# Substitutions in a nanobody against a Photorhabdus protein

The target is the Fels-1 Propage domain-containing protein from Photorhabdus.

Target sequence: MKTKLIIASLFLLSFPTLATTKAANIFFPVKGVICDKKGKYCADQQGVSVKLTEKHLGKKAAEHLKNEIGDGKDIDFSSFTLSNGVHCENKERKCYKDRYFPRTEVNKEFTQKMYE

Starting nanobody, numbered sequentially along the chain: EVQLVESGGGLVQAGESLRLSCAASGSNNKFVYTGWYRQPPGKQREGVAAISDDDTTTYAESVKGRFAISKANAKNTVYLQMNSLRPEDTAVYYCKVETPDFTYWGQGTQVTVSS

All structures and binding effects here are computed predictions, not experimental measurements.

## Trial 1

The nanobody receives Tyr33→Phe and Tyr104→Phe. Tyr33, in CDR1, lies against target Arg99 and Tyr100 and hydrogen-bonds to the backbone of target Phe101; Tyr104, in CDR3, rests on target Asp74 and Ile75. The pair is predicted to destabilize the complex severely, and no reliable binding geometry emerges. Only two hydroxyls are removed, so at least one probably matters.

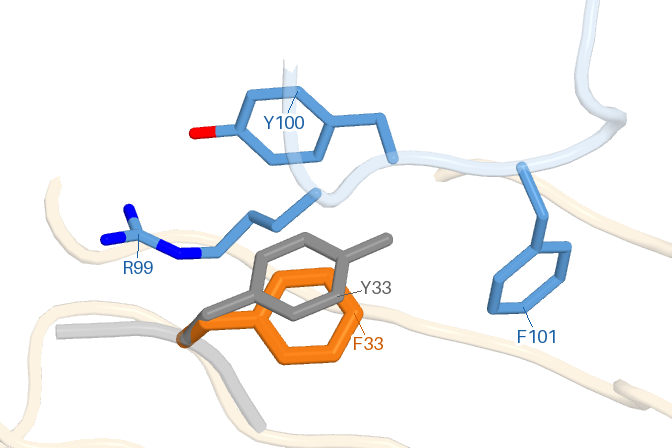
Binder Tyr33→Phe, with the old side chain gray, the new one orange, and target Arg99, Tyr100 and Phe101 blue. Each close-up shows one of several predicted models, with close polar atoms joined by dashes; a bond that most other predictions lack is treated as absent in the text.

## Trial 2

Ser52→Leu alters a CDR2 residue with no steady partner. It comes with Thr103→Asp in CDR3, where threonine rests against target Asp76, pairs with its backbone and hydrogen-bonds to target Ser79. The variant is far inferior by the score, and its placement is uncertain. A carboxylate beside target Asp76 could be repelled, though the leucine may also contribute.

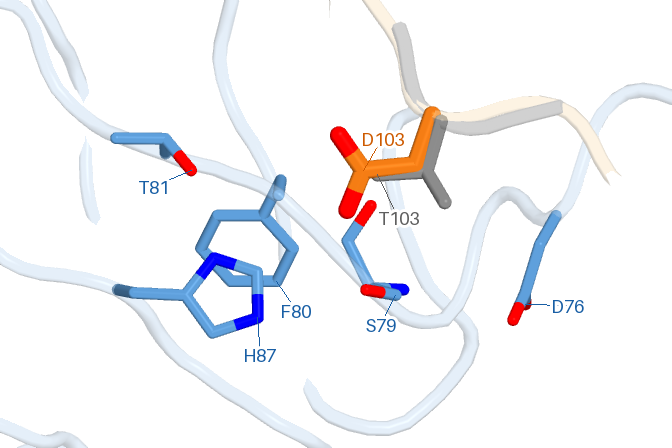
Binder Thr103→Asp, overlaid on the baseline pose near target Asp76 and Ser79.

## Trial 3

Thr103→Asn changes only the binder threonine facing target Asp76 and Ser79. It is expected to reduce affinity. Asparagine keeps the backbone pairing and one hydrogen bond to Ser79, but loses the packing against Asp76 and the bond to Ser79's backbone. Binder Tyr33 gains packing against target Phe101, which apparently does not make up for those losses.

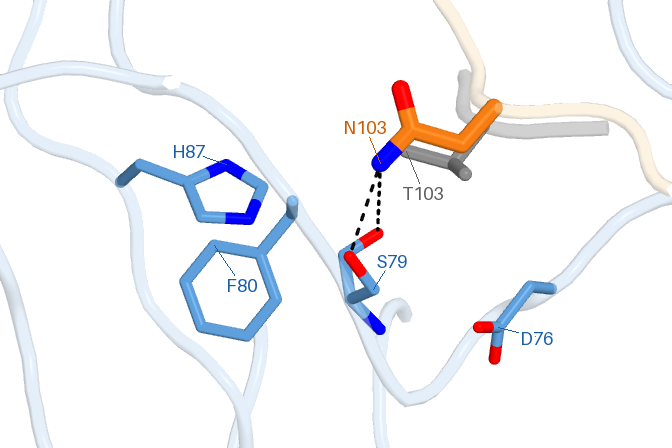
Binder Thr103→Asn among target Asp76, Ser79, Phe80 and His87.

## Trial 4

Thr103→Val replaces the same threonine's hydroxyl, which bonds to target Ser79, with a methyl group. This is predicted to stabilize the complex and becomes the baseline. Valine preserves the backbone pairing and fits against both target Asp76 and Ser79, while binder Glu98 loses its packing against target Arg99. A compact, β-branched shape, well suited to an extended backbone, seems to matter more here than side-chain hydrogen bonds.

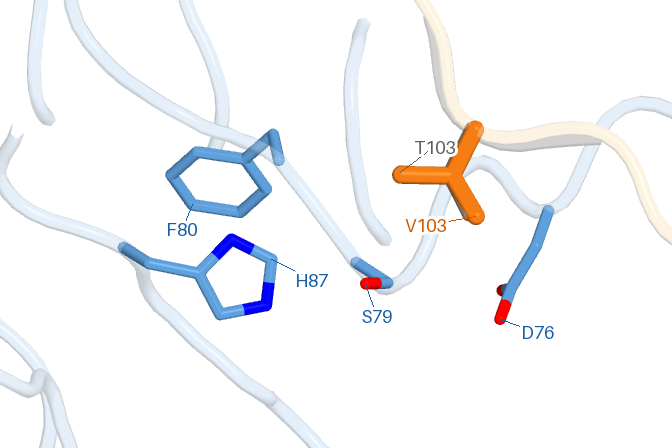
Binder Thr103→Val among target Asp76, Ser79, Phe80 and His87.

## Trial 5

Tyr33→Lys removes the binder ring lying against target Arg99 and Tyr100, while Glu98→His replaces a CDR3 residue salt-bridged to that arginine. Together they are expected to reduce affinity sharply. The complex is too uncertain for its contacts to be read. Lysine beside arginine looks unfavorable, but this trial cannot separate the substitutions.

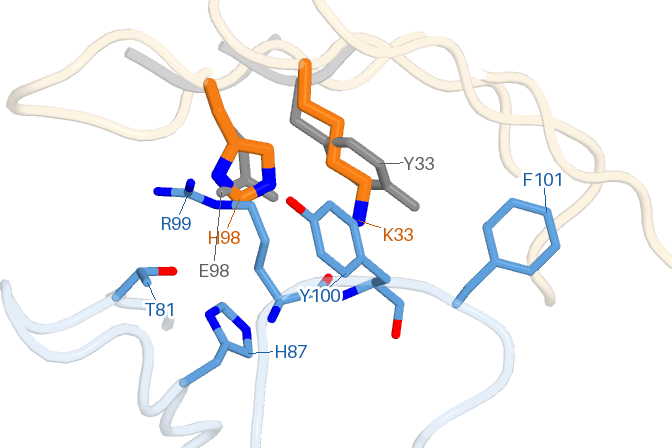
Binder Tyr33→Lys and Glu98→His, overlaid on the baseline pose near target Arg99, Tyr100 and Phe101.

## Trial 6

Val103→Arg puts a positive charge where the binder's valine meets target Asp76 and Ser79. By the score, the result is far inferior to the baseline. No dependable pose is found. Although the nearby aspartate offers an opposite charge, arginine is probably too long for a site where the backbones run so close.

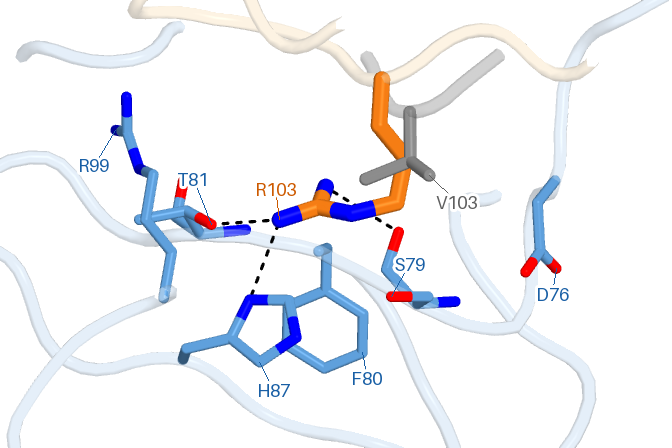
Binder Val103→Arg with target Asp76, Ser79, His87 and Arg99.

## Trial 7

In the binder, Tyr33→Arg replaces the ring against target Arg99 and Tyr100, and Val103→Thr restores the original neighbor of target Asp76 and Ser79. The combination is predicted to destabilize the complex greatly, leaving the interface unresolved. Threonine supported a defined pose in the starting design, so suspicion falls mainly on the arginine.

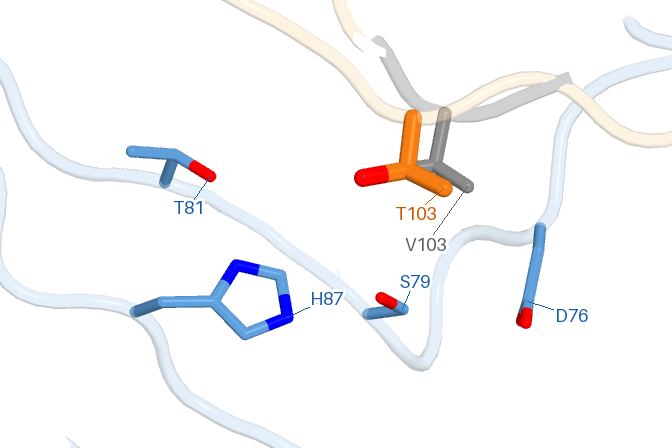
Binder Val103→Thr near target Asp76, Ser79, Thr81 and His87.

## Trial 8

Tyr33→Arg now comes alone, removing the binder tyrosine that engages the target loop from Arg99 to Phe101. It is expected to reduce affinity substantially, and the nanobody cannot be placed reliably. This substitution suffices for a large loss, plausibly because it gives up aromatic packing and brings a like charge toward target Arg99.

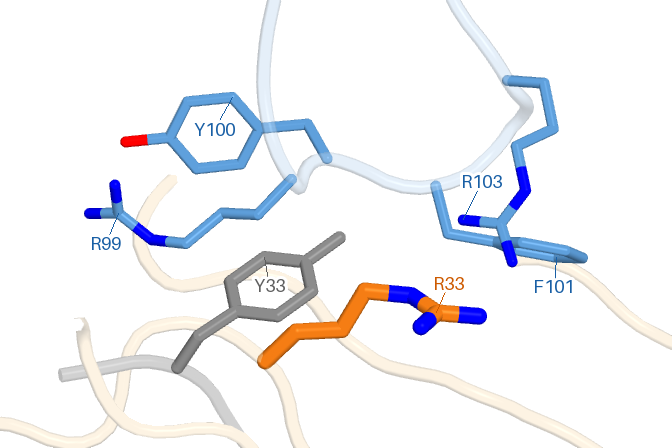
Binder Tyr33→Arg beside target Arg99, Tyr100, Phe101 and Arg103.

## Trial 9

Glu98→His, by itself, replaces the binder's salt-bridge partner for target Arg99. The design is superior by the score and becomes the baseline, retaining Val103.

Histidine both hydrogen-bonds to the arginine and lies against it, and the backbones of binder Thr99 and Pro100 now bond to it too. Binder Asp101 gains contact with target Tyr41, while binder Thr58 loses its packing against target Phe101. The ring may let CDR3 settle around the arginine, outweighing the lost salt bridge. This also points to the lysine as the likely problem in trial 5.

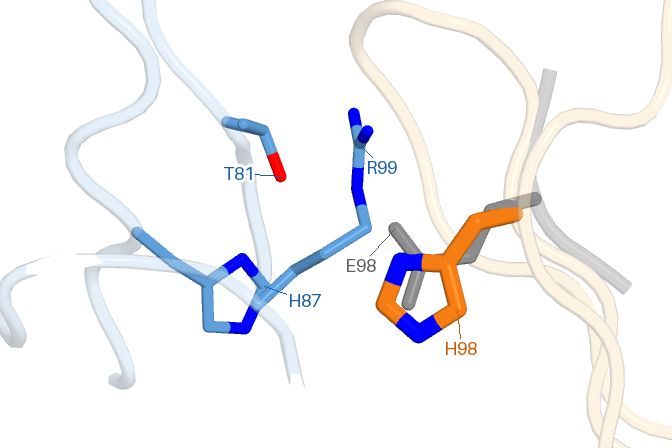
Binder Glu98→His with target Thr81, His87 and Arg99.

## Trial 10

Thr58→Ile changes a CDR2 residue that, in this baseline, hydrogen-bonds to the backbone of target Phe101. The substitution is predicted to destabilize the complex strongly. No trustworthy arrangement results. Isoleucine keeps the β-branch, so the missing hydroxyl or the added bulk is the likely cause.

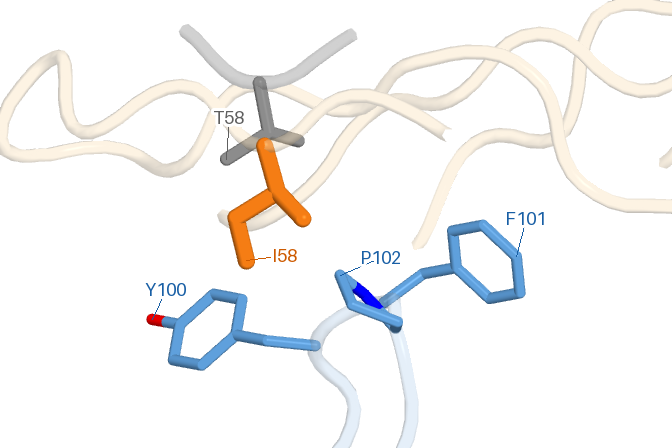
Binder Thr58→Ile beside target Tyr100, Phe101 and Pro102.

## Trial 11

Thr58→Asn alters the binder's hydrogen-bond partner for target Phe101, and Tyr104→Asp removes its ring from target Asp74 and Ile75. The pair proves far inferior by the score, with no well-defined interface. Aspartate may be repelled by target Asp74, and asparagine may not reproduce threonine's geometry; either could be responsible.

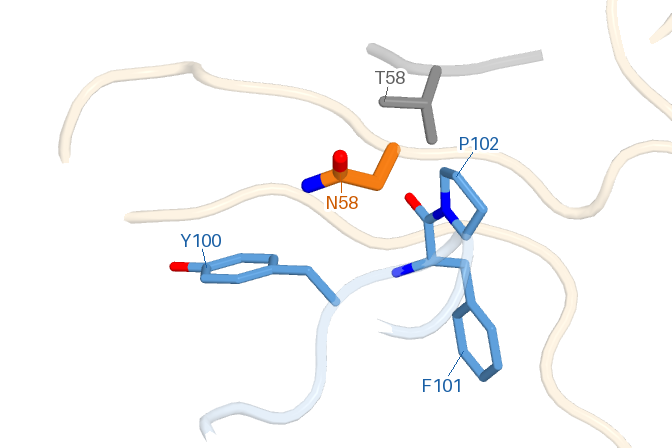
Binder Thr58→Asn beside target Tyr100, Phe101 and Pro102.

## Trial 12

Ala50→Pro changes a CDR2 residue touching target Phe101. Phe102→Asp replaces a CDR3 ring nestled among target Tyr41, Val48, Leu65, Glu68 and Ile75. These substitutions are expected to reduce affinity drastically, and the binding mode becomes uncertain. Burying a charge in that largely hydrophobic pocket should be costly, although proline could also distort the nanobody's backbone.

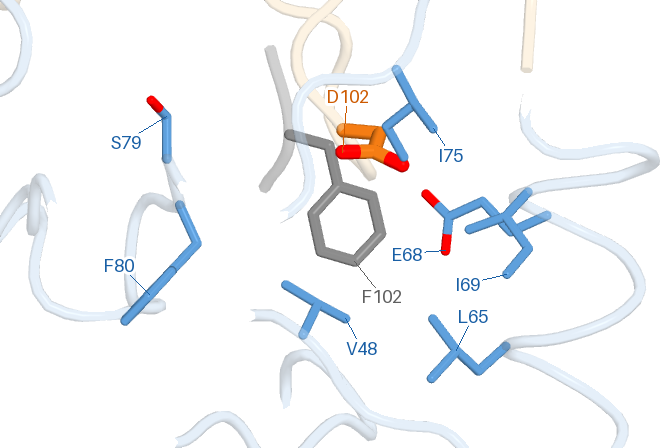
Binder Phe102→Asp, overlaid on the baseline pose among target Val48, Leu65, Glu68, Ile69 and Ile75.

## Trial 13

Tyr33→Asn puts a small amide in place of the binder ring that meets target Arg99, Tyr100 and Phe101. The variant is far inferior by the score and yields no credible pose. Asparagine is neutral, so charge alone cannot explain this position's sensitivity. More likely the loop needs tyrosine's combination of reach, flat surface and hydroxyl.

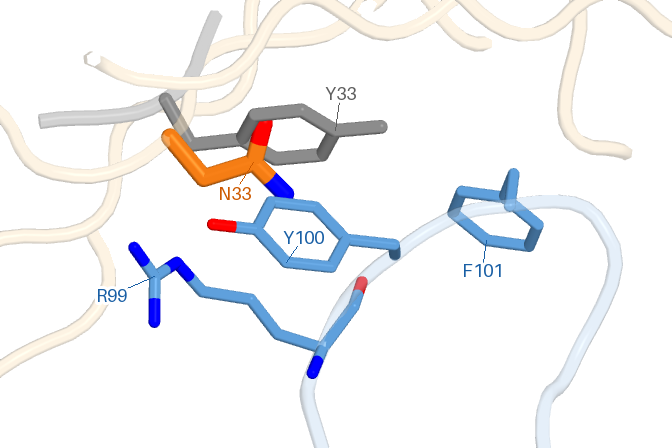
Binder Tyr33→Asn with target Arg99, Tyr100 and Phe101.

## Trial 14

Thr58→Leu replaces the binder threonine bonded to target Phe101, while Val103→Ile enlarges the side chain facing target Asp76 and Ser79. Together they are predicted to destabilize the complex severely. The new contacts cannot be established. Leucine lacks a hydroxyl, echoing trial 10, so whether position 103 tolerates isoleucine remains open.

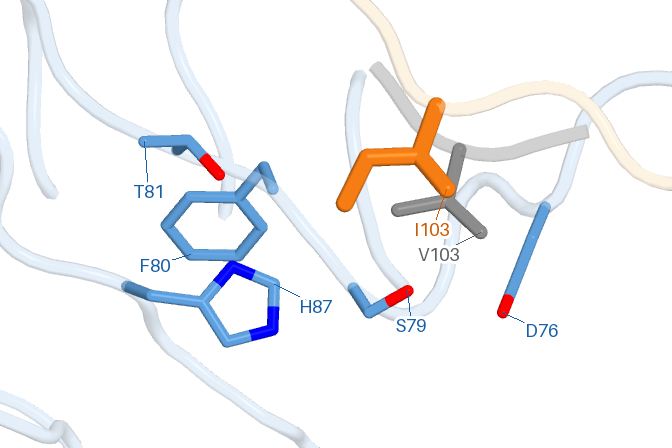
Binder Val103→Ile near target Asp76, Ser79 and Phe80.

## Trial 15

Phe31→Ile changes a CDR1 residue without a persistent target contact. It accompanies Asp101→His in CDR3, where aspartate touches target Tyr41, pairs with the backbone of target Thr81 and sits near the like charge of target Glu68. The pair is expected to enhance affinity, and both substitutions join the baseline.

Binder Ile31 still has no steady partner. His101 keeps the backbone pairing, adds a hydrogen bond to the Thr81 backbone and fits against target Gly39, Tyr41 and Ser83. Binder Lys96 also gains a salt bridge to target Glu89. Reduced repulsion and broader packing could explain the gain, but neither substitution is tested alone.

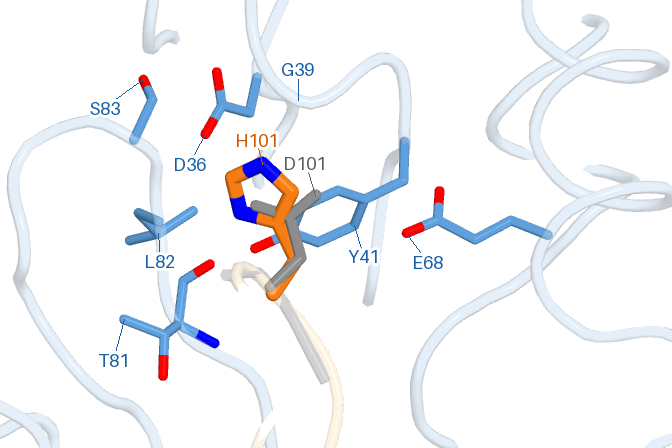
Binder Asp101→His among target Gly39, Tyr41, Glu68, Thr81 and Ser83.

## Trial 16

Asn29→Glu adds a charge to a CDR1 residue resting against target Glu68. Predicted affinity is essentially unchanged, and the baseline keeps asparagine. Glutamate maintains the contact despite bringing like charges together. The contacts do not explain this tolerance, though solvent may screen the repulsion.

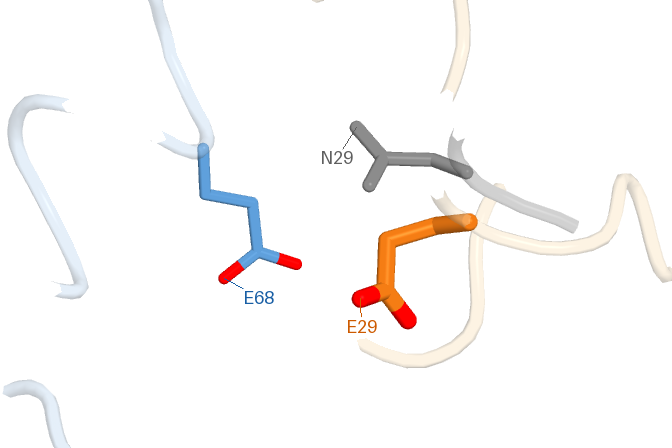
Binder Asn29→Glu beside target Glu68.

## Trial 17

Phe102→Gly removes the binder ring surrounded by target Tyr41, Val48, Leu65, Glu68, Ile69 and Ile75. It is expected to reduce affinity greatly, so the baseline stands.

Glycine only grazes target Ile75, Asp76 and Ser79, and the nanobody shifts. Binder Val32 and Asp53 now engage target Arg99, and binder Ser52 meets target Tyr100. Meanwhile, binder Glu1 releases target Gly70 and Asp71, and binder Tyr33 loses its hydrogen bond to target Phe101. The ring appears both to fill the pocket and to hold the nanobody's orientation.

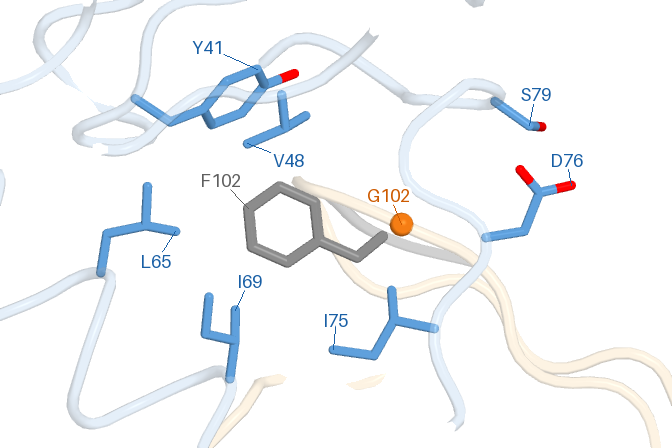
Binder Phe102→Gly with target Tyr41, Val48, Leu65, Ile69 and Ile75.

## The final design and what the target favors

The best design comes from trial 15 and carries Phe31→Ile, Glu98→His, Asp101→His and Thr103→Val. It is far superior to the starting nanobody by the score, and its interface is confidently predicted.

Final sequence: EVQLVESGGGLVQAGESLRLSCAASGSNNKIVYTGWYRQPPGKQREGVAAISDDDTTTYAESVKGRFAISKANAKNTVYLQMNSLRPEDTAVYYCKVHTPHFVYWGQGTQVTVSS

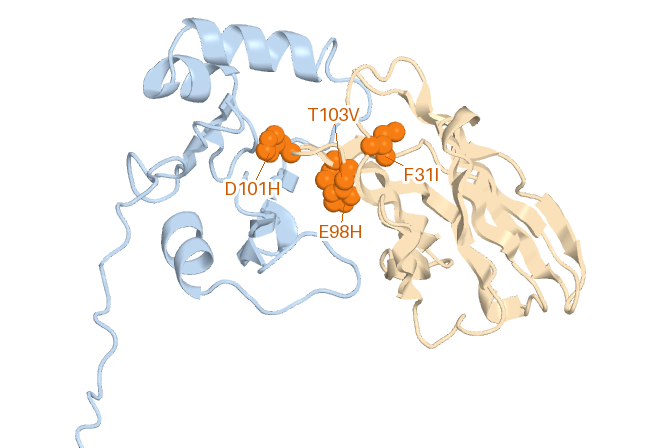
The final complex, with the target pale blue, the binder pale orange and side chains that differ from the start as orange spheres.

The predictions favor an interface built around CDR3, with binder His101, Val103 and the adjoining framework Trp105 pairing backbone to backbone with target Thr81, Asp76 and Asp74, respectively. Along this stretch, they favor a large hydrophobic ring at binder position 102 and a compact, β-branched valine at 103. Histidine at 98 suits target Arg99 better than glutamate does. Histidine at 101 and tyrosine at 104 also look suitable, though both positions are tested only in paired substitutions.

The target loop from Arg99 to Phe101 provides a second anchor, where the predictions favor keeping binder Tyr33 and Thr58, both able to hydrogen-bond to its backbone. They argue against emptying the hydrophobic pocket, placing long or charged side chains at binder position 103, making position 58 bulky and nonpolar, or trading Tyr33 for a basic or small polar residue.